Q: The target is a peptidyl-prolyl cis-trans isomerase from Pseudomonadota.

Target sequence: MTSTLPRVQPGSFLTLHYRLGGPAGDIINTFDGKPATLSLGTGELSPAVEACLMDMEEGARATFELPAGAAFGERNPDMQQWLARKVLTQMGDPLETYNVGDVVQFPTPDGQGQFAGVVLQLRGEGAERAVLFDFNHPLAGQPVTFEVQLIGVL

Starting nanobody: EVQLVESGGGLVKPGGSLRLSCAASGFSSSIGPMFWFRQAPGKEREFVSAIIVVDVTNYADSVKGRFTISRDNAKNSLYLQMNSLRAEDTAVYYCVTRDAESPLRPNYWGQGTLVTVSS

Backbone model:
Amino acid sequence: MTSTLPRVQPGSFLTLHYRLGGPAGDIINTFDGKPATLSLGTGELSPAVEACLMDMEEGARATFELPAGAAFGERNPDMQQWLARKVLTQMGDPLETYNVGDVVQFPTPDGQGQFAGVVLQLRGEGAERAVLFDFNHPLAGQPVTFEVQLIGVL
Amino acid sequence: EVQLVESGGGLVKPGGSLRLSCAASGFSSSIGPMFWFRQAPGKEREFVSAIIVVDVTNYADSVKGRFTISRDNAKNSLYLQMNSLRAEDTAVYYCVTRDAESPLRPNYWGQGTLVTVSS
Repeated sequence: MTSTLPRVQPGSFLTLHYRLGGPAGDIINTFDGKPATLSLGTGELSPAVEACLMDMEEGARATFELPAGAAFGERNPDMQQWLARKVLTQMGDPLETYNVGDVVQFPTPDGQGQFAGVVLQLRGEGAERAVLFDFNHPLAGQPVTFEVQLIGVL
Repeated sequence: EVQLVESGGGLVKPGGSLRLSCAASGFSSSIGPMFWFRQAPGKEREFVSAIIVVDVTNYADSVKGRFTISRDNAKNSLYLQMNSLRAEDTAVYYCVTRDAESPLRPNYWGQGTLVTVSS
């Protein structure tokens, strides 16, 4: 029997369900909602994640376990930045209570999108409060589980 | 293709100034927080400055008051104005961004631009 289904190749455009997570759980999981789309060969994917997808047949399901640092690099301690409460108030959350482990969404510097930072530490009180945010990729330095249900390959 | 390209490095005497540029191209969506790092010969890479959100900047203590980070959103360009340069500022300077919206996007690093501060 000869398979006629498309396979992932460099430059492929994919429709898929996926989840991406680490030891603390998934950071994204589409399986309960609408599928996502991905384009290969654009430089927008981790090379290790892209390698997982290569040569997968349309309709296939697979789970990939990637060692710490393979998918999203090592954690860079200098991407942890203190932000003063005054700054956080400017972002429209003037009375926000931050807890260690909270995932906070920030507007991008150009104002056109959002990105996540994770609360690592709190310092000071009242108006002098500052929050240490980790701006690394949430899975930097961690082992990664990447599960995929490939729906379409173009 | 996603790329960050630094420029503006060179040789300058102590007390002088340089302006570094980082041009971003190939991004199909928003660029996340942008950073300048540097690495001196034989030393570990270190943080210099960052723009986290609009008009929110952080600086390493060693460069506060001398360096100014800025961004041109229309050109997707990041700048580092370096004044009152010292020999200790000699390093390769790197532009880095954190991806904004896709959990599958890596951090992006430029190739670096060399700044030499010497008499």

A: Every structure and outcome here is computed rather than measured, with effects judged by comparing the scores of predicted interfaces.

Q: Numbering each chain sequentially, what does the binder mutation S28T do?

A: Ser28, in CDR1, hydrogen-bonds to the target's Glu44. The threonine design ranks about level with the start, which remains the incumbent. Thr28 has no stable contact with the target, suggesting that the hydrogen bond contributes little.

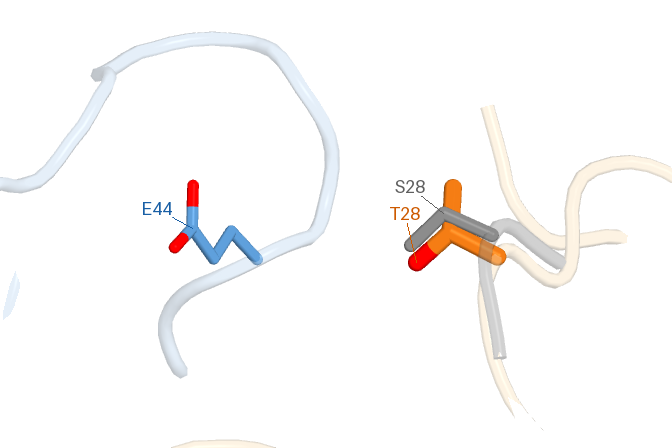
S28T is shown with the old side chain in gray, the new one in orange and the target's Glu44 in blue. These views use one predicted model apiece and draw its polar contacts as dashes; the discussion ignores those that don't recur across predictions.

Q: What about S28N?

A: This replaces the same serine beside the target's Glu44, and the predicted effect is neutral. Asn28 only grazes the glutamate, another sign that this bond is dispensable. Serine stays.

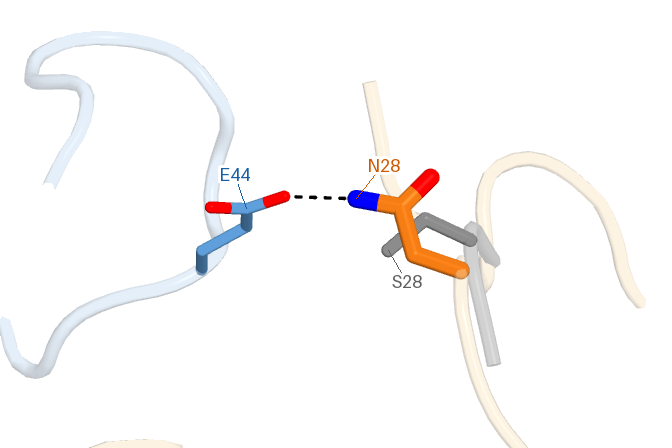
S28N appears beside the target's Glu44.

Q: How does V53T fare in CDR2?

A: Val53 rests against the target's Met91, Phe106, Pro107 and Phe115. The design ranks better and becomes the incumbent. Thr53 still touches Met91 and Pro107 and adds a hydrogen bond to the Pro107 backbone. Threonine has nearly valine's shape, so it may fit this nonpolar patch while offering a hydroxyl to the nearby main chain.

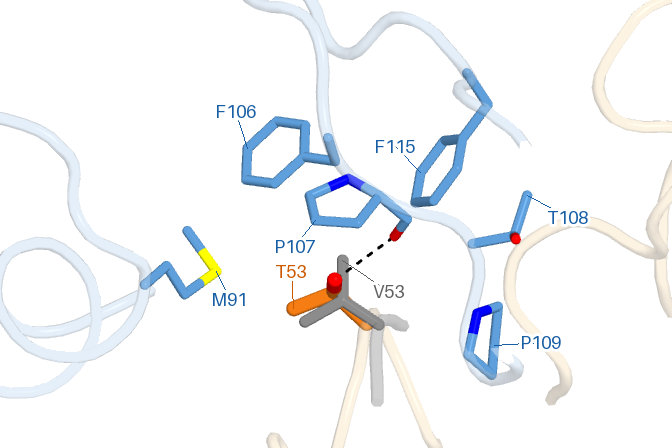
V53T is drawn with target residues including Met91, Phe106, Pro107 and Phe115.

Q: And P103N, in CDR3?

A: Pro103 lies against the target's Ile28, and its backbone hydrogen-bonds to the target's His137. The ranking hardly moves, so proline is kept. Asn103 preserves both contacts and also reaches the target's Ile27, while neighboring binder residues gain some packing. A bond made through the backbone probably depends little on which of these side chains is present.

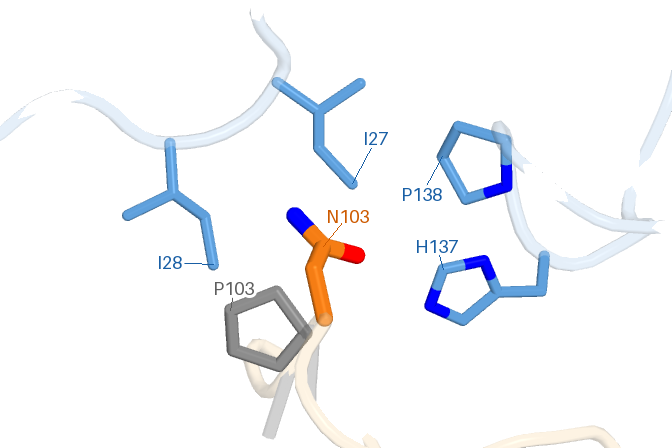
P103N is shown with the target's Ile27, Ile28, His137 and Pro138.

Q: What happens with F35N?

A: Phe35, in CDR1, presses against the target's Met79 and Gln81. This mutation is predicted to weaken binding greatly and is dropped. Asn35 scarcely reaches Met79, and the binder's Asn107 loses its packing on that methionine too. A small polar amide probably cannot replace the broad surface of an aromatic ring.

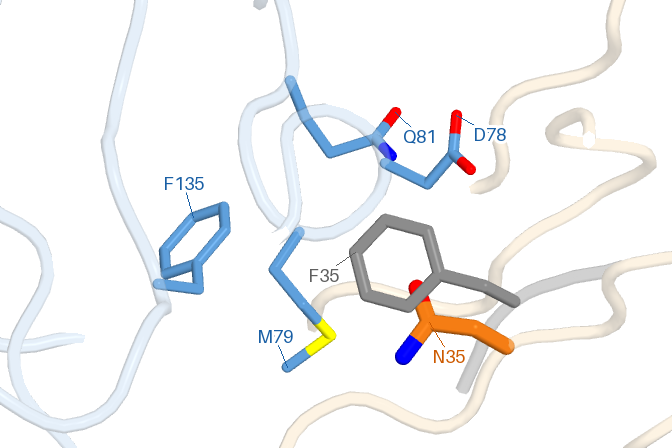
F35N appears with the target's Asp78, Met79, Gln81 and Phe135.

Q: What does T53D do?

A: The incumbent's Thr53 contacts the target's Met91 and Pro107 and bonds to the Pro107 backbone. Aspartate is far inferior by the score, so threonine stays. Asp53 retains only the packing against Pro107, and the binder's Ile52 shifts its contacts. The likely problem is a charge in nonpolar surroundings, on a side chain that cannot donate a hydrogen bond to a backbone carbonyl.

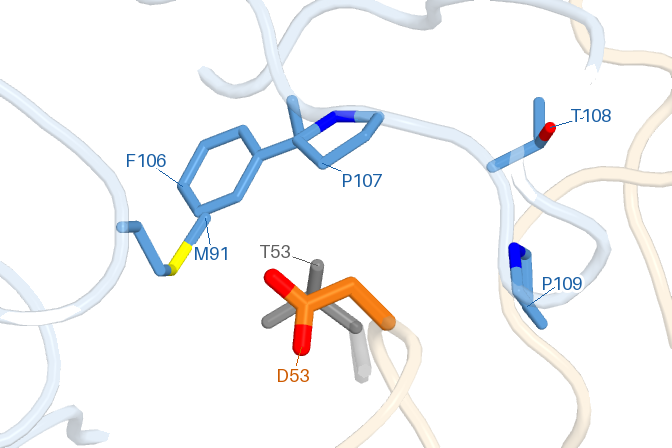
T53D is drawn with target residues including Met91, Phe106 and Pro107.

Q: How does R105A compare?

A: Arg105, in CDR3, lies against the target's Glu44, with which it forms a salt bridge in the starting model. The predicted effect is positive, making this design the incumbent. Ala105 only brushes the target's Glu44, Ser46, Phe72 and His137, but the binder's Leu104 gains contact with the target's Val49. Removing a long, flexible side chain may let the loop settle more comfortably.

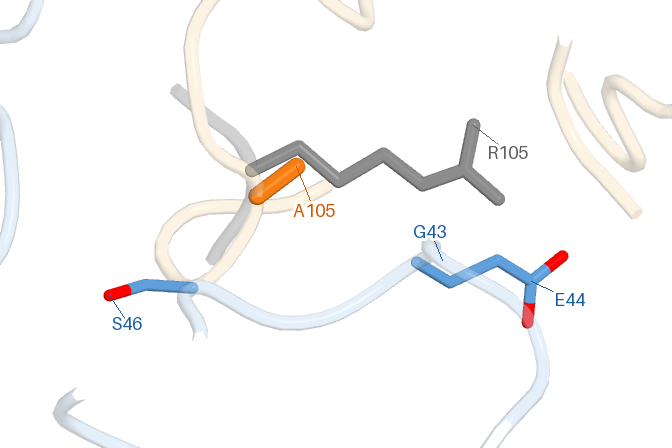
R105A is shown beside the target's Gly43, Glu44 and Ser46.

Q: What comes of V54M?

A: Val54, in CDR2, skims the target's Pro107, Thr108, Pro109 and Gly111. The two designs score about alike, and the incumbent stands. Met54 makes similarly faint contact with the target's Thr108, Pro109 and Asp110, so the extra length apparently finds no pocket to fill.

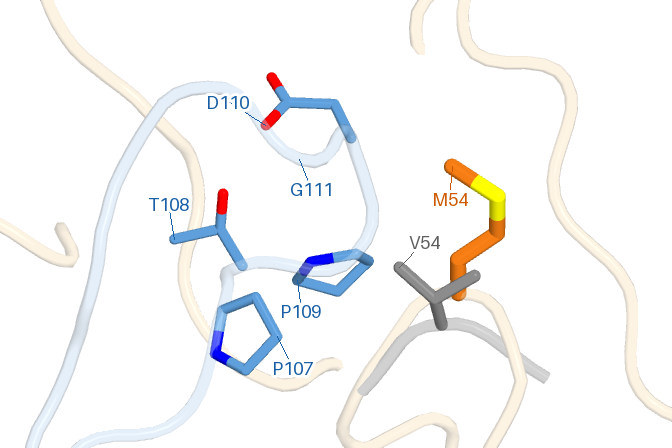
V54M appears alongside target residues Pro107 through Gly111.

Q: What about L104D?

A: Leu104, in CDR3, nestles among the target's Tyr18, Leu20, Leu38, Leu45 and Val49, with a main-chain hydrogen bond to Ser46. The design ranks far worse and is set aside. Asp104 keeps that bond, but its packing shrinks to Leu20 and Leu45. Moving a carboxylate from water into this hydrophobic pocket is probably costly.

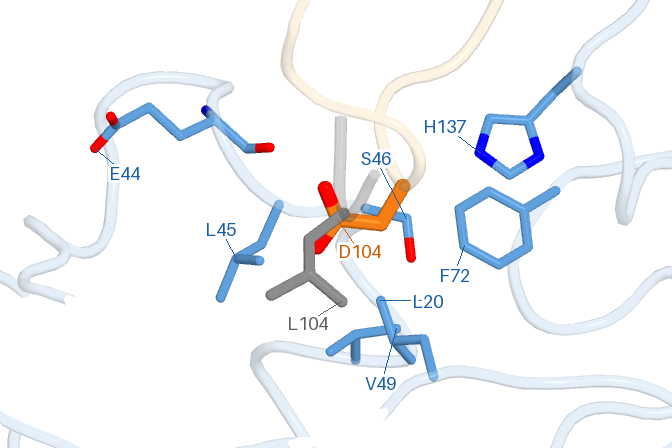
L104D is drawn with target residues including Leu20, Leu45, Ser46 and Val49.

Q: And V54T?

A: Val54 has only its light contacts along the target's Pro107 to Gly111 stretch. Predicted binding is essentially unchanged, so valine remains. Thr54 hydrogen-bonds to the target's Pro109 backbone, while the binder's Thr53 loses its bond to Pro107. The gain and loss may cancel.

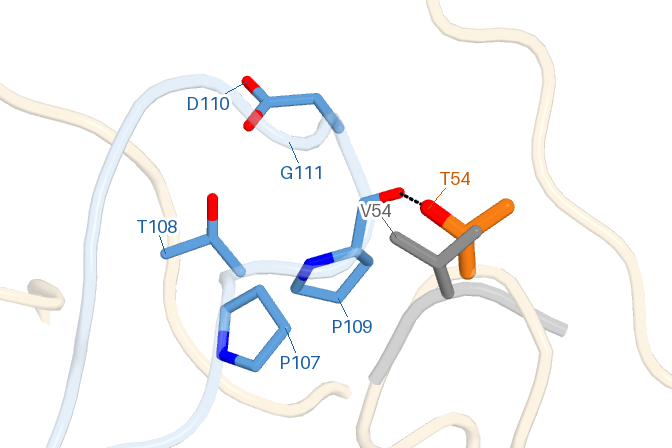
V54T is shown with target residues Pro107 through Gly111.

Q: How does L104Y turn out?

A: Leu104 again starts in the pocket lined by the target's Tyr18, Leu20, Leu38, Leu45 and Val49. The predicted effect is strongly negative, and leucine is retained. Tyr104 lies against the target's Ile28 and Leu45, without the rest of the pocket or the backbone bond to Ser46. The ring is probably too bulky to seat there. Together with the aspartate result, this suggests that the pocket selects for both shape and nonpolar character.

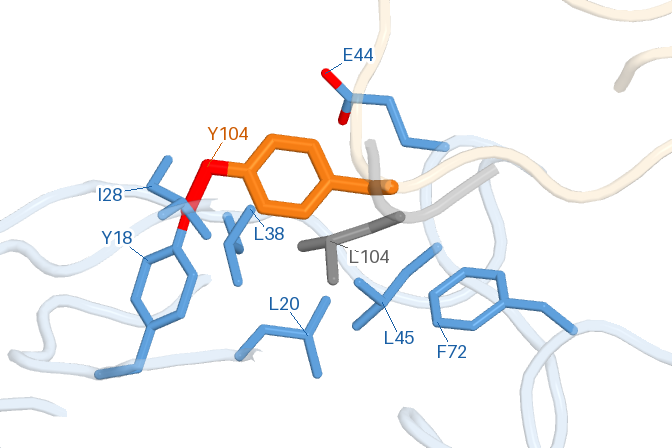
L104Y appears with target residues including Tyr18, Leu20, Ile28, Leu38 and Leu45.

Q: What does I31L do in CDR1?

A: Ile31 makes only glancing contact with the target's Thr108 and Pro109. The leucine design is superior by the score and takes over as incumbent. Leu31 touches the same residues just as lightly, so its own contacts do not explain the gain. Elsewhere, the binder's Ser30 gains a hydrogen bond to the target's Asp110 and the binder's Phe37 reaches the target's Met79, although other hydrogen bonds disappear.

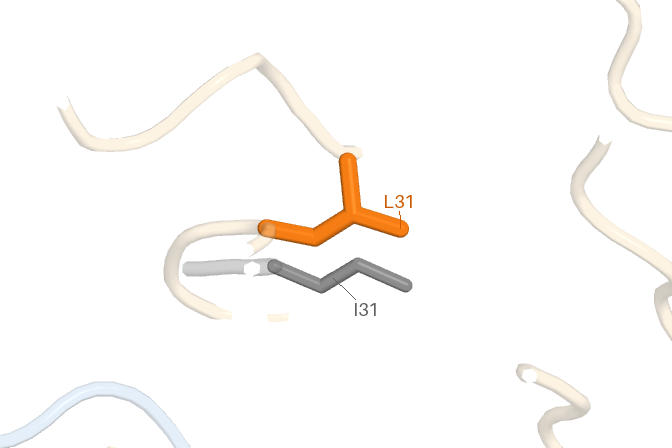
I31L is shown with no target residue close enough to be drawn.

Q: What is the effect of Y108S?

A: The binder's Tyr108, in CDR3, covers the target's Gly43 and hydrogen-bonds to the backbone of its Leu45. The mutation is predicted to weaken binding and is not carried forward. Ser108 has no lasting target contact, and the binder's Val2 and Ser28 lose contacts with the target's Thr42 and Glu44. Serine also has a hydroxyl, but presumably lacks the reach and packing surface that the ring supplies.

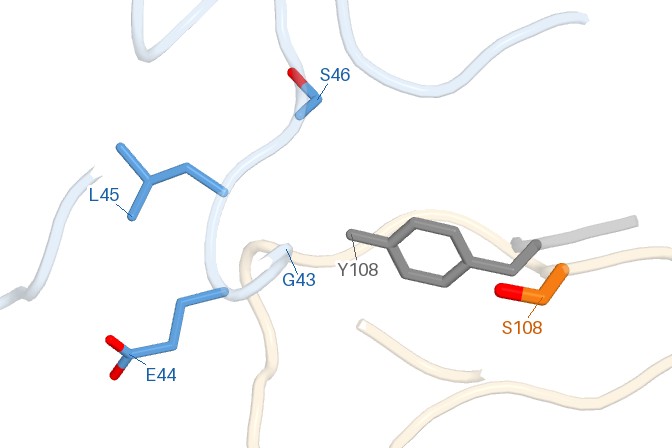
Y108S is drawn beside the target's Gly43, Glu44, Leu45 and Ser46.

Q: How does G32D fare?

A: Gly32, in CDR1, is just within reach of the target's Pro109 and Phe115. With aspartate the design ranks worse, so glycine stays. Asp32 packs against both residues, but the binder's Ser28 and Ser30 lose their hydrogen bonds to the target's Glu44 and Asp110. Charge beside nonpolar rings, or the loss of glycine's backbone freedom, may outweigh the added contact.

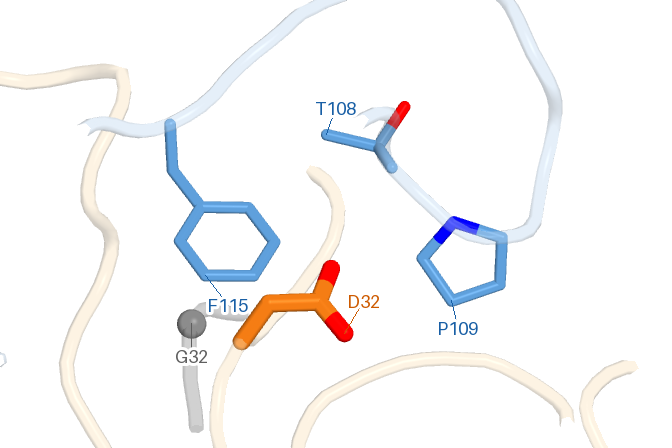
G32D appears with the target's Thr108, Pro109 and Phe115.

Q: What about T53V, which restores the starting residue?

A: Thr53 now touches the target's Met91 and Phe106 and bonds to the Pro107 backbone. The design roughly ties with the incumbent, which keeps its place. Val53 gives up the hydrogen bond but contacts the target's Met91, Phe106, Pro107 and Phe115. Broader packing may offset the lost bond, and threonine's earlier advantage may depend on the surrounding sequence, which now includes Leu31 and Ala105.

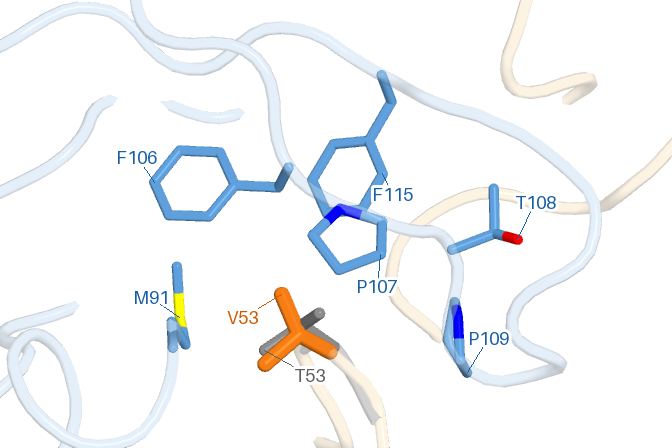
T53V is shown with target residues including Met91, Phe106, Pro107 and Phe115.

Q: Which design is best overall?

A: The one carrying I31L, V53T and R105A. It ranks far better than the start, and its interface is predicted with confidence.

Final sequence: EVQLVESGGGLVKPGGSLRLSCAASGFSSSLGPMFWFRQAPGKEREFVSAIITVDVTNYADSVKGRFTISRDNAKNSLYLQMNSLRAEDTAVYYCVTRDAESPLAPNYWGQGTLVTVSS

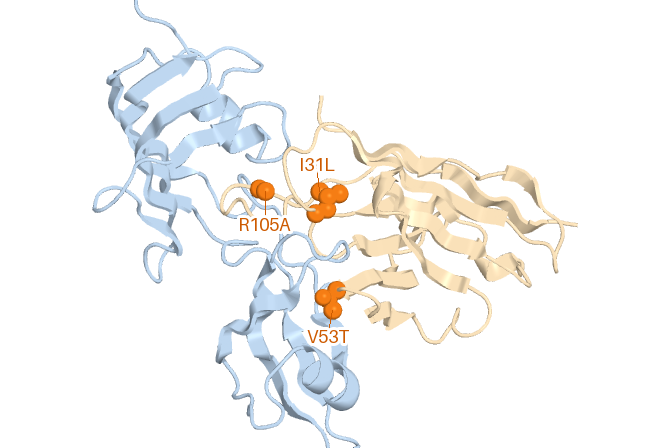
The whole final complex shows the target in pale blue and the binder in pale orange, with side chains that differ from the start as orange spheres.

Q: What does this target want from a binder?

A: The predictions favor well-fitted nonpolar side chains at the main contacts. The binder's Leu104 fills the pocket around the target's Tyr18, Leu20, Leu38 and Leu45, where both a negative charge and a larger ring fare badly. The binder's Phe35 supplies an aromatic surface for the target's Met79 and Gln81, and its Tyr108 reaches the target's Gly43 and Leu45 backbone. Small polar replacements are disfavored at both.

At binder position 53, the predictions favor a compact, uncharged, branched residue, threonine or valine, against the target's Met91 and Pro107. They also prefer alanine to arginine at 105, glycine to aspartate at 32 and, for unclear reasons, leucine to isoleucine at 31. Binder positions 28, 54 and 103 tolerate the substitutions tried without benefiting. The clearest thing to avoid is aspartate against the target's nonpolar patches, which ranks worse at binder positions 32, 53 and 104.